User: The target is the molybdopterin synthase sulfur carrier subunit from Actinomycetota: MAKVTLRLFAGAREIAGAGTISYEANTVQDLLAQAQSDLGPEFVQMLSISRVWLNGEPVEGDTQISEGDEVAVLPPVSGG

The starting antibody Fv, numbered sequentially along each chain, is: VH: EVQLVESGGGLVRPGRSLRLSCTVSGFTDSDYIVSWVRQAPGKGLEWISFIRSERFSYTKEYAASVKGRFTISRDDSKNIAYLQMNSLKTEDTAVYYCTRPLDYDSGVDYYDAMEVWGQGTTVTVSS VL: DIQMTQSPSSLSASVGDRVTITCRTSQDIVIALAWYQQKPGKAPKLLIFDAYILQTGVPSRFSGSGSGTVFTLTISSLQPEDFAAYYCQQELSQSWTFGQGTRLEIK

Predicted starting complex, target first:
Amino acid sequence: MAKVTLRLFAGAREIAGAGTISYEANTVQDLLAQAQSDLGPEFVQMLSISRVWLNGEPVEGDTQISEGDEVAVLPPVSGG
Amino acid sequence: EVQLVESGGGLVRPGRSLRLSCTVSGFTDSDYIVSWVRQAPGKGLEWISFIRSERFSYTKEYAASVKGRFTISRDDSKNIAYLQMNSLKTEDTAVYYCTRPLDYDSGVDYYDAMEVWGQGTTVTVSS
Amino acid sequence: DIQMTQSPSSLSASVGDRVTITCRTSQDIVIALAWYQQKPGKAPKLLIFDAYILQTGVPSRFSGSGSGTVFTLTISSLQPEDFAAYYCQQELSQSWTFGQGTRLEIK
């Protein structure tokens, strides 16, 4: 399994109480499943409306992860 | 409470080496990123390097402008990060800031926006 | 690298004016953008992160807007202490990049 950084922005950052979390995972789907288990149902809801990007590019959930990769959870903006 | 203090700047001739230090205080552990950003006289900001914490295996990144010449490292027992600058060029003349990104009270590594900046140390590379 | 282009490069304004600074990015960064203020001879100071979130201690006259590739920093009522350079920074890529800066001069 690869060491990967989960990066959390805006509302996702607030729910987690953290802007980055380290995981070991083989796929984006595996990484996100671990995060959902750790962070709970409010995070699950936020993730369902967020964009998920790998190393600055949009991804599919079964995308393979390499050592040192970064997966970003980028929520939509709510007005103020 | 968190403070970053740079040191080691000075006047050097092209082709020579210089080592900058960044002393980090106000943390309870060493689980943080240190980044270096420079600013040439009258110019904008340029990120040049960062080093992650032990939890992230001290992984490092460098800007293309310094890759192969600069080396970032850290000594967690002293809470000091280093920037070893070899093969210095006149275009490396700048104020060098060490920075660290935003951190929530959870102690998790960040490397997005630069929340804390040192006062800067000046490096002048000239013949 | 993600290129960051600010406009205008400089501007002059009067106390009380509404000032707008724009940052354009070479690719979609969603909301991963920060704004900094730098006064002469000082280190930069973080104003806004995640495009919209005000850093603790920053006056409420500062606000951020935009997403994707166009972002705006607004000062709603300019104060004398707001004379400074302003920089945007993308937070998305591992190789962080800054805009070239905008100088704000008070008339």

Reply: All structures and binding effects here are predictions, not measurements.

User: Heavy-chain Tyr104 has no steady target contact; light-chain Leu92 packs against target Trp53, Gly56 and Leu74. Is heavy-chain Tyr104Glu with light-chain Leu92Phe better, worse or the same as the start?

Reply: Predicted worse, with no reliable pose. Phenylalanine may be too bulky for leucine's place.

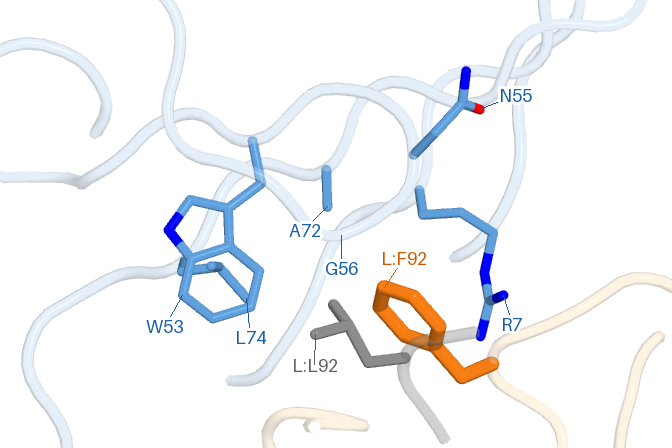
Light-chain Leu92Phe near target Trp53 and Leu74, with the old side chain gray, the new orange and target residues blue. The close-ups each come from a single predicted structure, whose polar contacts are dashed; the description keeps to bonds found in a majority of the models.

User: Heavy-chain Ser106 lacks steady contacts; light-chain Asp50 touches target Phe9, hydrogen-bonds to Ala10's backbone and salt-bridges Arg13. Label heavy-chain Ser106Tyr with light-chain Asp50Trp: beneficial, detrimental or neutral.

Reply: Detrimental in the prediction, which leaves the pose uncertain. Tryptophan cannot keep the salt bridge, a plausible cause.

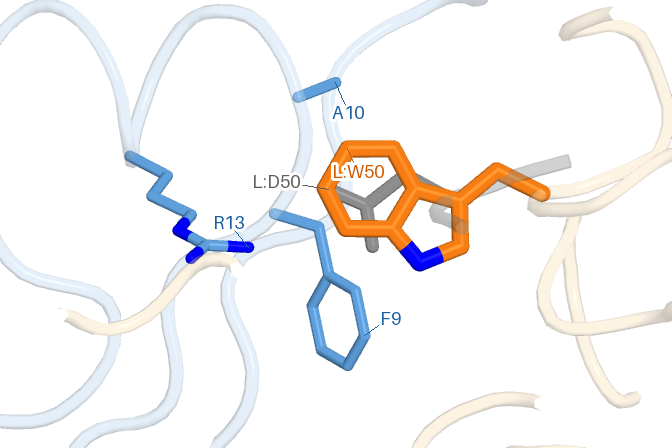
Light-chain Asp50Trp near target Phe9, Ala10 and Arg13.

User: Heavy-chain Tyr110 and light-chain Asp50 both contact target Arg13. Does combining Tyr110His and Asp50Phe weaken binding?

Reply: Yes, it is predicted to. No dependable structure emerges, but target Arg13 may miss its acidic partner.

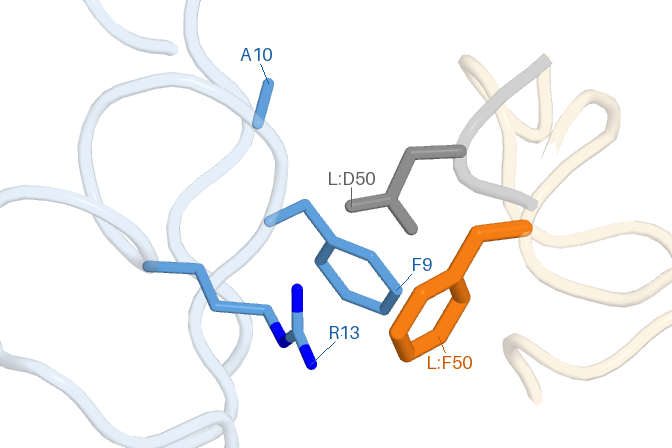
Light-chain Asp50Phe near target Phe9, Ala10 and Arg13.

User: Characterise heavy-chain Tyr104Lys, at a position without steady contacts, together with light-chain Asp50Phe, which replaces that partner of target Arg13.

Reply: Impaired predicted binding, with the pose unresolved. The recurring loss of aspartate is the likelier cause, though it isn't isolated.

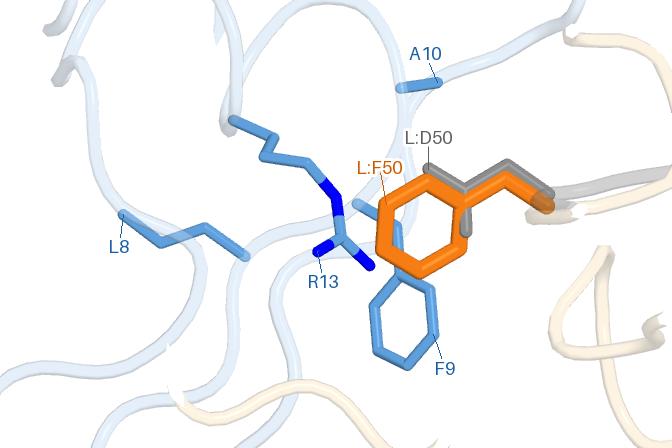
Light-chain Asp50Phe laid onto the earlier pose, near target Phe9 and Arg13.

User: Light-chain Val30 touches target Arg51, Trp53 and Leu74. Classify Val30Leu plus light-chain Asp50Ala, at the same salt bridge, as affinity-enhancing, affinity-reducing or neutral.

Reply: Computed as affinity-reducing, without a trustworthy pose. Small and large replacements for light-chain Asp50 both accompany losses, suggesting its polar interactions matter.

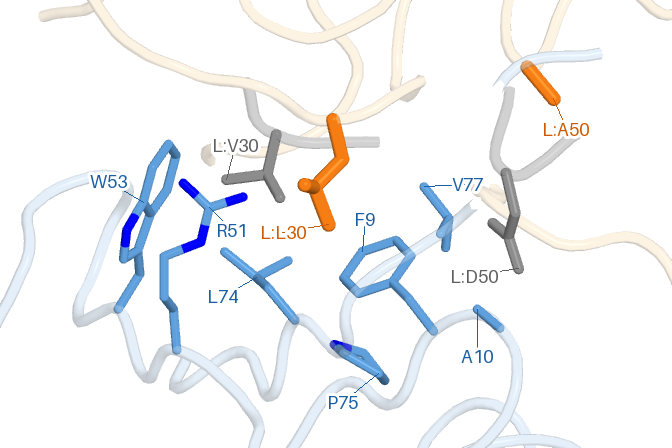
Light-chain Val30Leu and Asp50Ala near target Phe9, Trp53 and Leu74.

User: Heavy-chain Phe56 rests on target Thr5 and Ser22, and light-chain Ala32 on target Phe9. Assess whether Phe56Ser with Ala32Leu damages binding.

Reply: It does; predicted binding suffers, and the placement is uncertain. Serine may sacrifice packing, or leucine may crowd target Phe9.

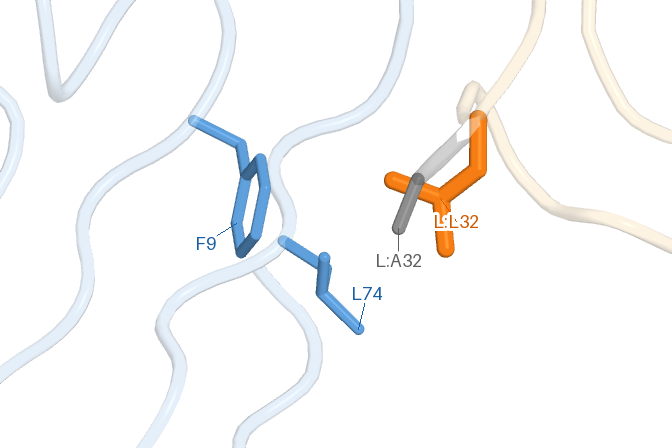
Light-chain Ala32Leu near target Phe9 and Leu74.

User: Heavy-chain Arg52 salt-bridges target Glu70; heavy-chain Tyr111 lies against target Arg7 and Thr20. Is the Arg52Gly, Tyr111Arg variant better, worse or the same as the running best?

Reply: Worse, as modelled, with no clear pose. Losing the bridge and putting positive charge near target Arg7 could both hurt.

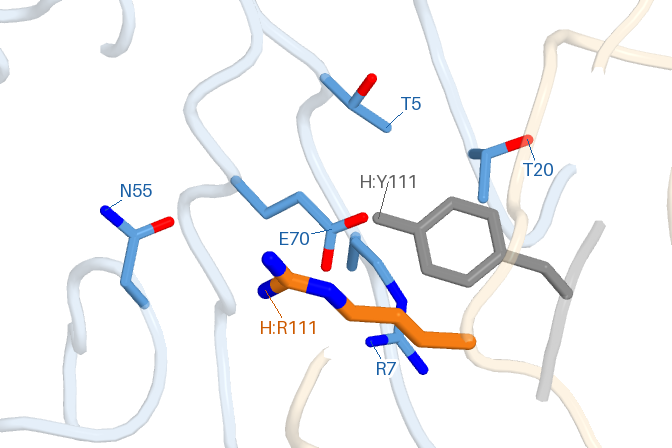
Heavy-chain Tyr111Arg laid onto the earlier pose, near target Arg7 and Thr20.

User: Choose a label for heavy-chain Phe56Tyr, beside target Thr5 and Ser22, with light-chain Leu92Asp, where leucine meets target Trp53 and Leu74.

Reply: Predicted detrimental. The geometry is unresolved, but burying a carboxylate against that hydrophobic patch is probably costly.

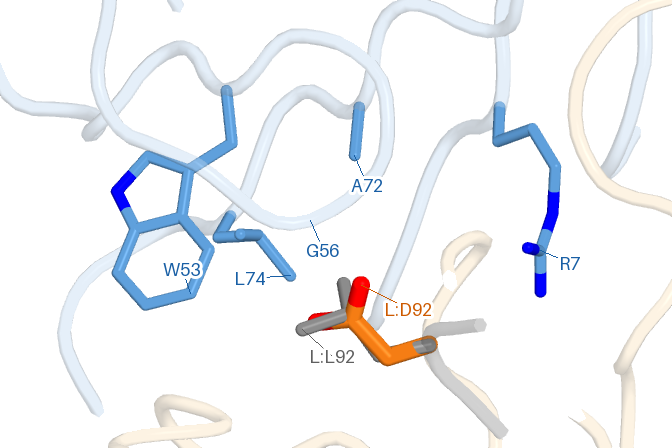
Light-chain Leu92Asp laid onto the earlier pose, near target Trp53 and Leu74.

User: Light-chain Asp50 pairs with target Arg13, and light-chain Gln94 hydrogen-bonds to target Glu70. Does Asp50Glu with Gln94Tyr weaken binding?

Reply: No, predicted binding looks unaffected, and the start remains the running best. Glutamate loses the bond to target Ala10 but keeps the Phe9 packing and Arg13 bridge, suggesting that charge matters most here. Tyrosine only grazes target Asn55, whose backbone gains a hydrogen bond from light-chain Ser93.

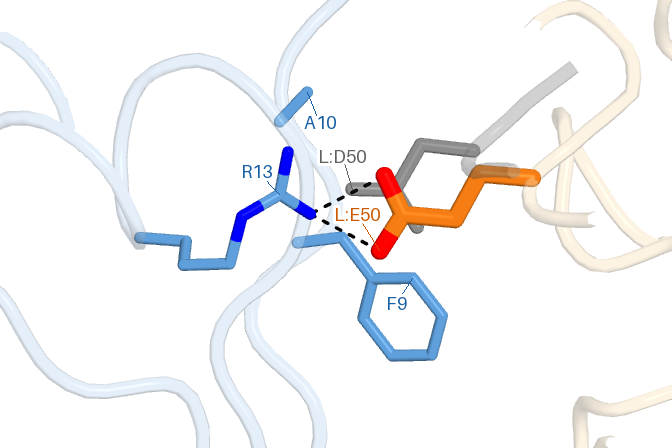
Light-chain Asp50Glu near target Phe9, Ala10 and Arg13.

User: Heavy-chain Tyr104 has no regular partner; light-chain Tyr52 leans on target Val77. Characterise the outcome of Tyr104Asn with Tyr52Ser.

Reply: Improved predicted binding, so both changes enter the running best. Neither new residue makes steady contact. Light-chain Gln94 gains a hydrogen bond to target Asn55, but heavy-chain Asp112 loses its bridge to target Arg13. Target Arg7 loses its bond to light-chain Leu92's backbone and sits near the like-charged heavy-chain Arg52. These contacts don't explain the gain.

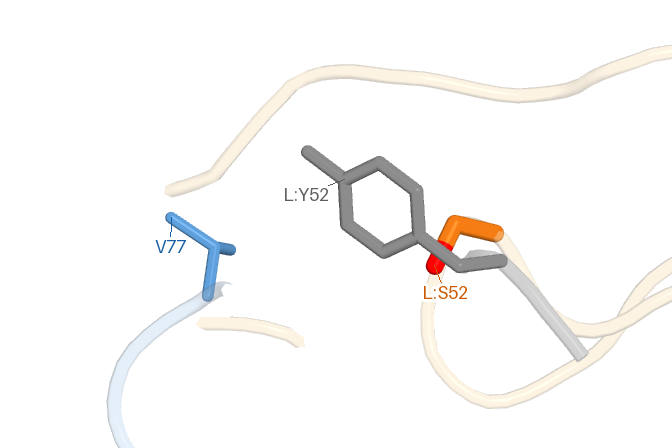
Light-chain Tyr52Ser near target Val77.

User: Heavy-chain Tyr110 packs against target Arg13; light-chain Gln94 now contacts target Asn55 and Glu70. Classify the effect of Tyr110Gln with Gln94Lys on affinity.

Reply: Strongly affinity-enhancing in the prediction; this becomes the running best. The new glutamine only brushes target Arg13, while lysine lies along target Asn55 and Glu70 and hydrogen-bonds to Gly68's backbone. That fit may help, but neither change can be credited alone.

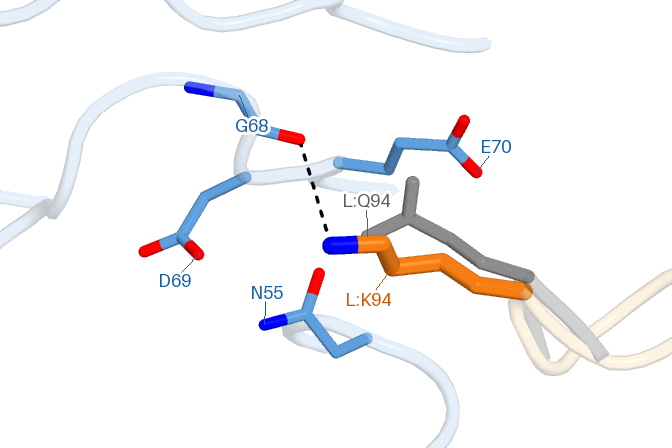
Light-chain Gln94Lys near target Asn55, Gly68 and Glu70.

User: Heavy-chain Asp112 salt-bridges target Arg7; light-chain framework residue Phe49 skims target Arg13. Assess whether Asp112Ser with Phe49Tyr damages binding.

Reply: It does; computed binding suffers greatly. Tyrosine packs against target Arg13, but serine scarcely reaches Arg7, and packing on target Val77 and Asn55 is reduced. The missing salt bridge is the likeliest cause.

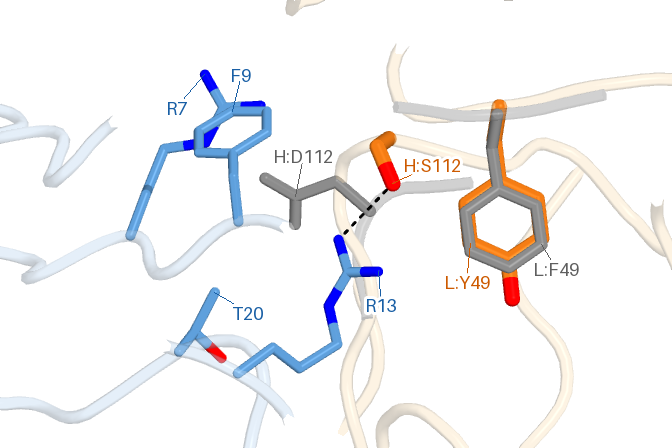
Heavy-chain Asp112Ser and light-chain Phe49Tyr near target Arg7 and Arg13.

User: In CDR-H3, heavy-chain Val108 grazes target Arg13, and heavy-chain Tyr111 now rests on target Gly19. Is Val108Gly with Tyr111Leu better, worse or the same?

Reply: Predicted far worse. Glycine makes no steady contact, while leucine's backbone bonds to target Arg7. Other CDR-H3 residues gain contacts with target Ala18 and Arg13, but heavy-chain Arg55 and Phe56 lose theirs with target Ser22 and Thr20, respectively. A more flexible loop may be shifting the heavy chain.

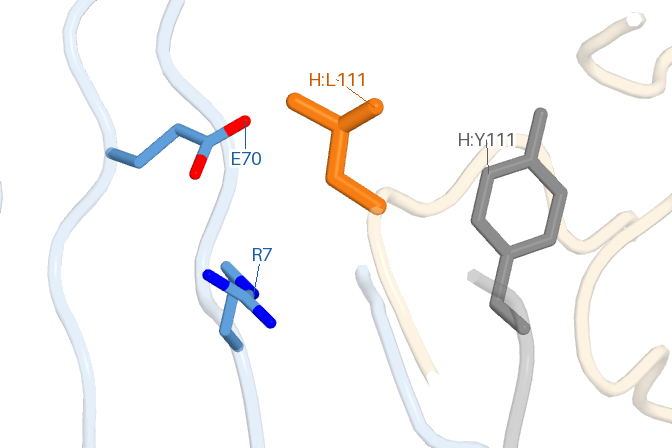
Heavy-chain Tyr111Leu near target Arg7 and Glu70, with the old binder laid onto the new pose.

User: Heavy-chain Arg52 pairs with target Glu70; light-chain Asp28 pairs with target Arg51 and touches Trp53. Choose a label for Arg52Trp with Asp28Asn.

Reply: Severely detrimental, as computed, with no credible pose. Each change removes a salt-bridging charge, so either could be responsible.

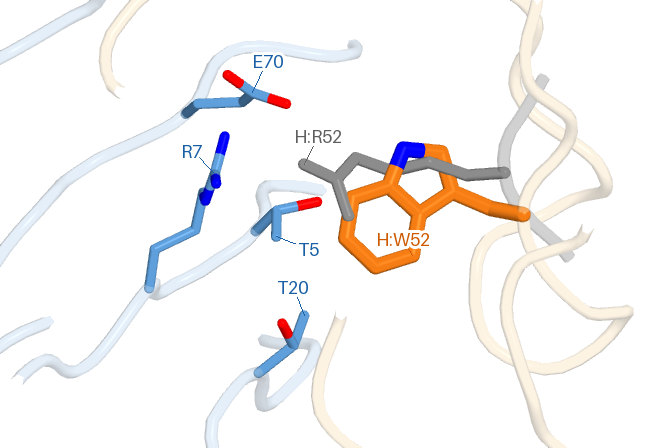
Heavy-chain Arg52Trp near target Arg7 and Glu70.

User: Light-chain Ile31 sits against target Val77, and light-chain Asp50 still bridges to target Arg13. Does Ile31Trp with Asp50Thr weaken binding?

Reply: Yes, predicted binding falls sharply, and the pose is uncertain. Threonine's hydroxyl probably cannot replace the charge, and tryptophan may add crowding.

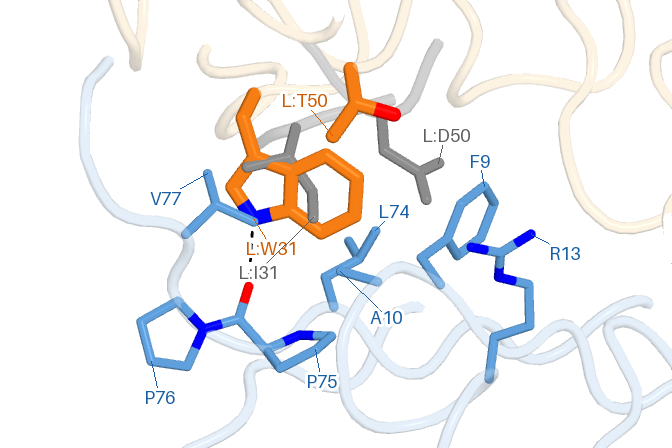
Light-chain Ile31Trp and Asp50Thr near target Arg13 and Val77.

User: Heavy-chain Arg55 bonds through its backbone to target Ser22; heavy-chain Asp109 hardly reaches target Arg13. Characterise Arg55Ala with Asp109Gly.

Reply: Essentially unchanged predicted binding, so the running best stays. Alanine keeps the backbone bond, and glycine's backbone bonds to target Arg13. Both original side chains appear dispensable.

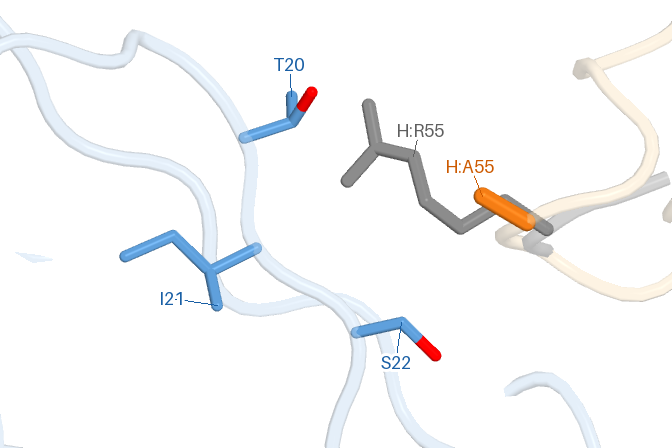
Heavy-chain Arg55Ala near target Thr20, Ile21 and Ser22.

User: Heavy-chain Tyr111 touches target Gly19; light-chain Lys94 contacts target Asn55, Gly68 and Glu70. Classify the Tyr111His, Lys94Leu variant.

Reply: Predicted neutral, and not carried forward. Histidine packs against target Arg13. Leucine loses the bond to target Gly68 but still lies along Asn55 and Glu70, so packing may matter more than lysine's charge, unless histidine compensates.

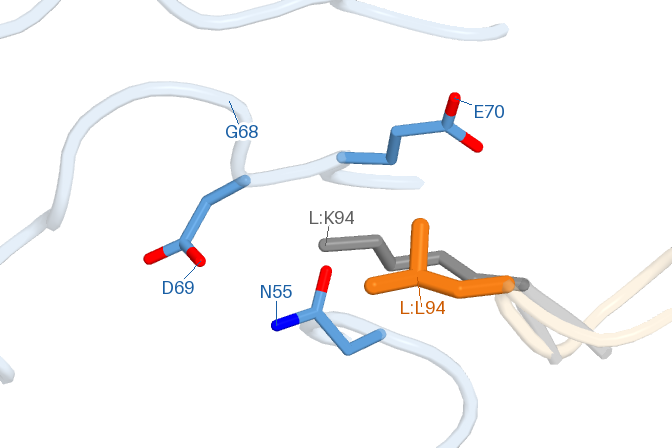
Light-chain Lys94Leu near target Asn55, Gly68 and Glu70.

User: Light-chain Asp28 salt-bridges target Arg51, and light-chain Leu92 covers target Trp53, Gly56 and Leu74. Assess whether Asp28Trp with Leu92Lys damages binding.

Reply: It does; modelled binding suffers badly, with no reliable placement. Losing a salt bridge and pushing charge into a hydrophobic patch are both plausible causes.

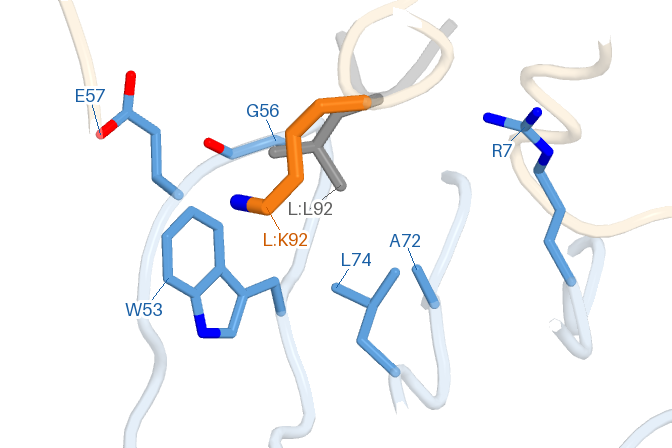
Light-chain Leu92Lys laid onto the earlier pose, near target Trp53 and Leu74.

User: Which design is best overall?

Reply: The variant carrying heavy-chain Tyr104Asn and Tyr110Gln with light-chain Tyr52Ser and Gln94Lys. It is predicted to bind far better than the start, with a confidently modelled interface. Its sequence is: VH: EVQLVESGGGLVRPGRSLRLSCTVSGFTDSDYIVSWVRQAPGKGLEWISFIRSERFSYTKEYAASVKGRFTISRDDSKNIAYLQMNSLKTEDTAVYYCTRPLDNDSGVDQYDAMEVWGQGTTVTVSS VL: DIQMTQSPSSLSASVGDRVTITCRTSQDIVIALAWYQQKPGKAPKLLIFDASILQTGVPSRFSGSGSGTVFTLTISSLQPEDFAAYYCQQELSKSWTFGQGTRLEIK

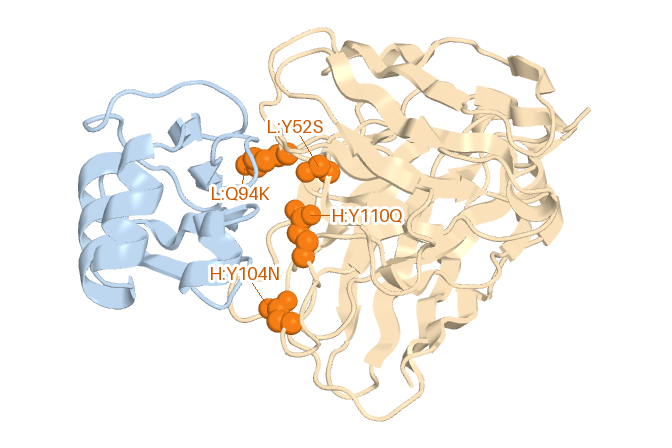
The final complex, with the target pale blue, the binder pale orange and the changed side chains as orange spheres.

User: What does this target want from a binder?

Reply: The predictions favor charges that complement the target's: light-chain Asp28 facing target Arg51, light-chain Asp50 (or glutamate) facing target Arg13, heavy-chain Asp112 and light-chain Glu91 facing target Arg7, and heavy-chain Arg52 facing target Glu70.

They also favor modest aliphatic side chains, light-chain Val30, Ile31, Ala32 and Leu92, over target Phe9, Trp53, Leu74 and Val77. Heavy-chain Phe56 supplies a ring against target Thr5 and Thr20 to Ser22, and light-chain position 94 suits lysine or leucine packed along target Asn55 and Glu70. Tyrosine appears unnecessary at heavy-chain 104 and 110 and light-chain 52.

Because the changes come in pairs, these preferences are inferences. The predictions argue against removing the salt-bridging charges, putting charge or extra bulk on the hydrophobic patch, and trimming heavy-chain Val108 and Tyr111 together.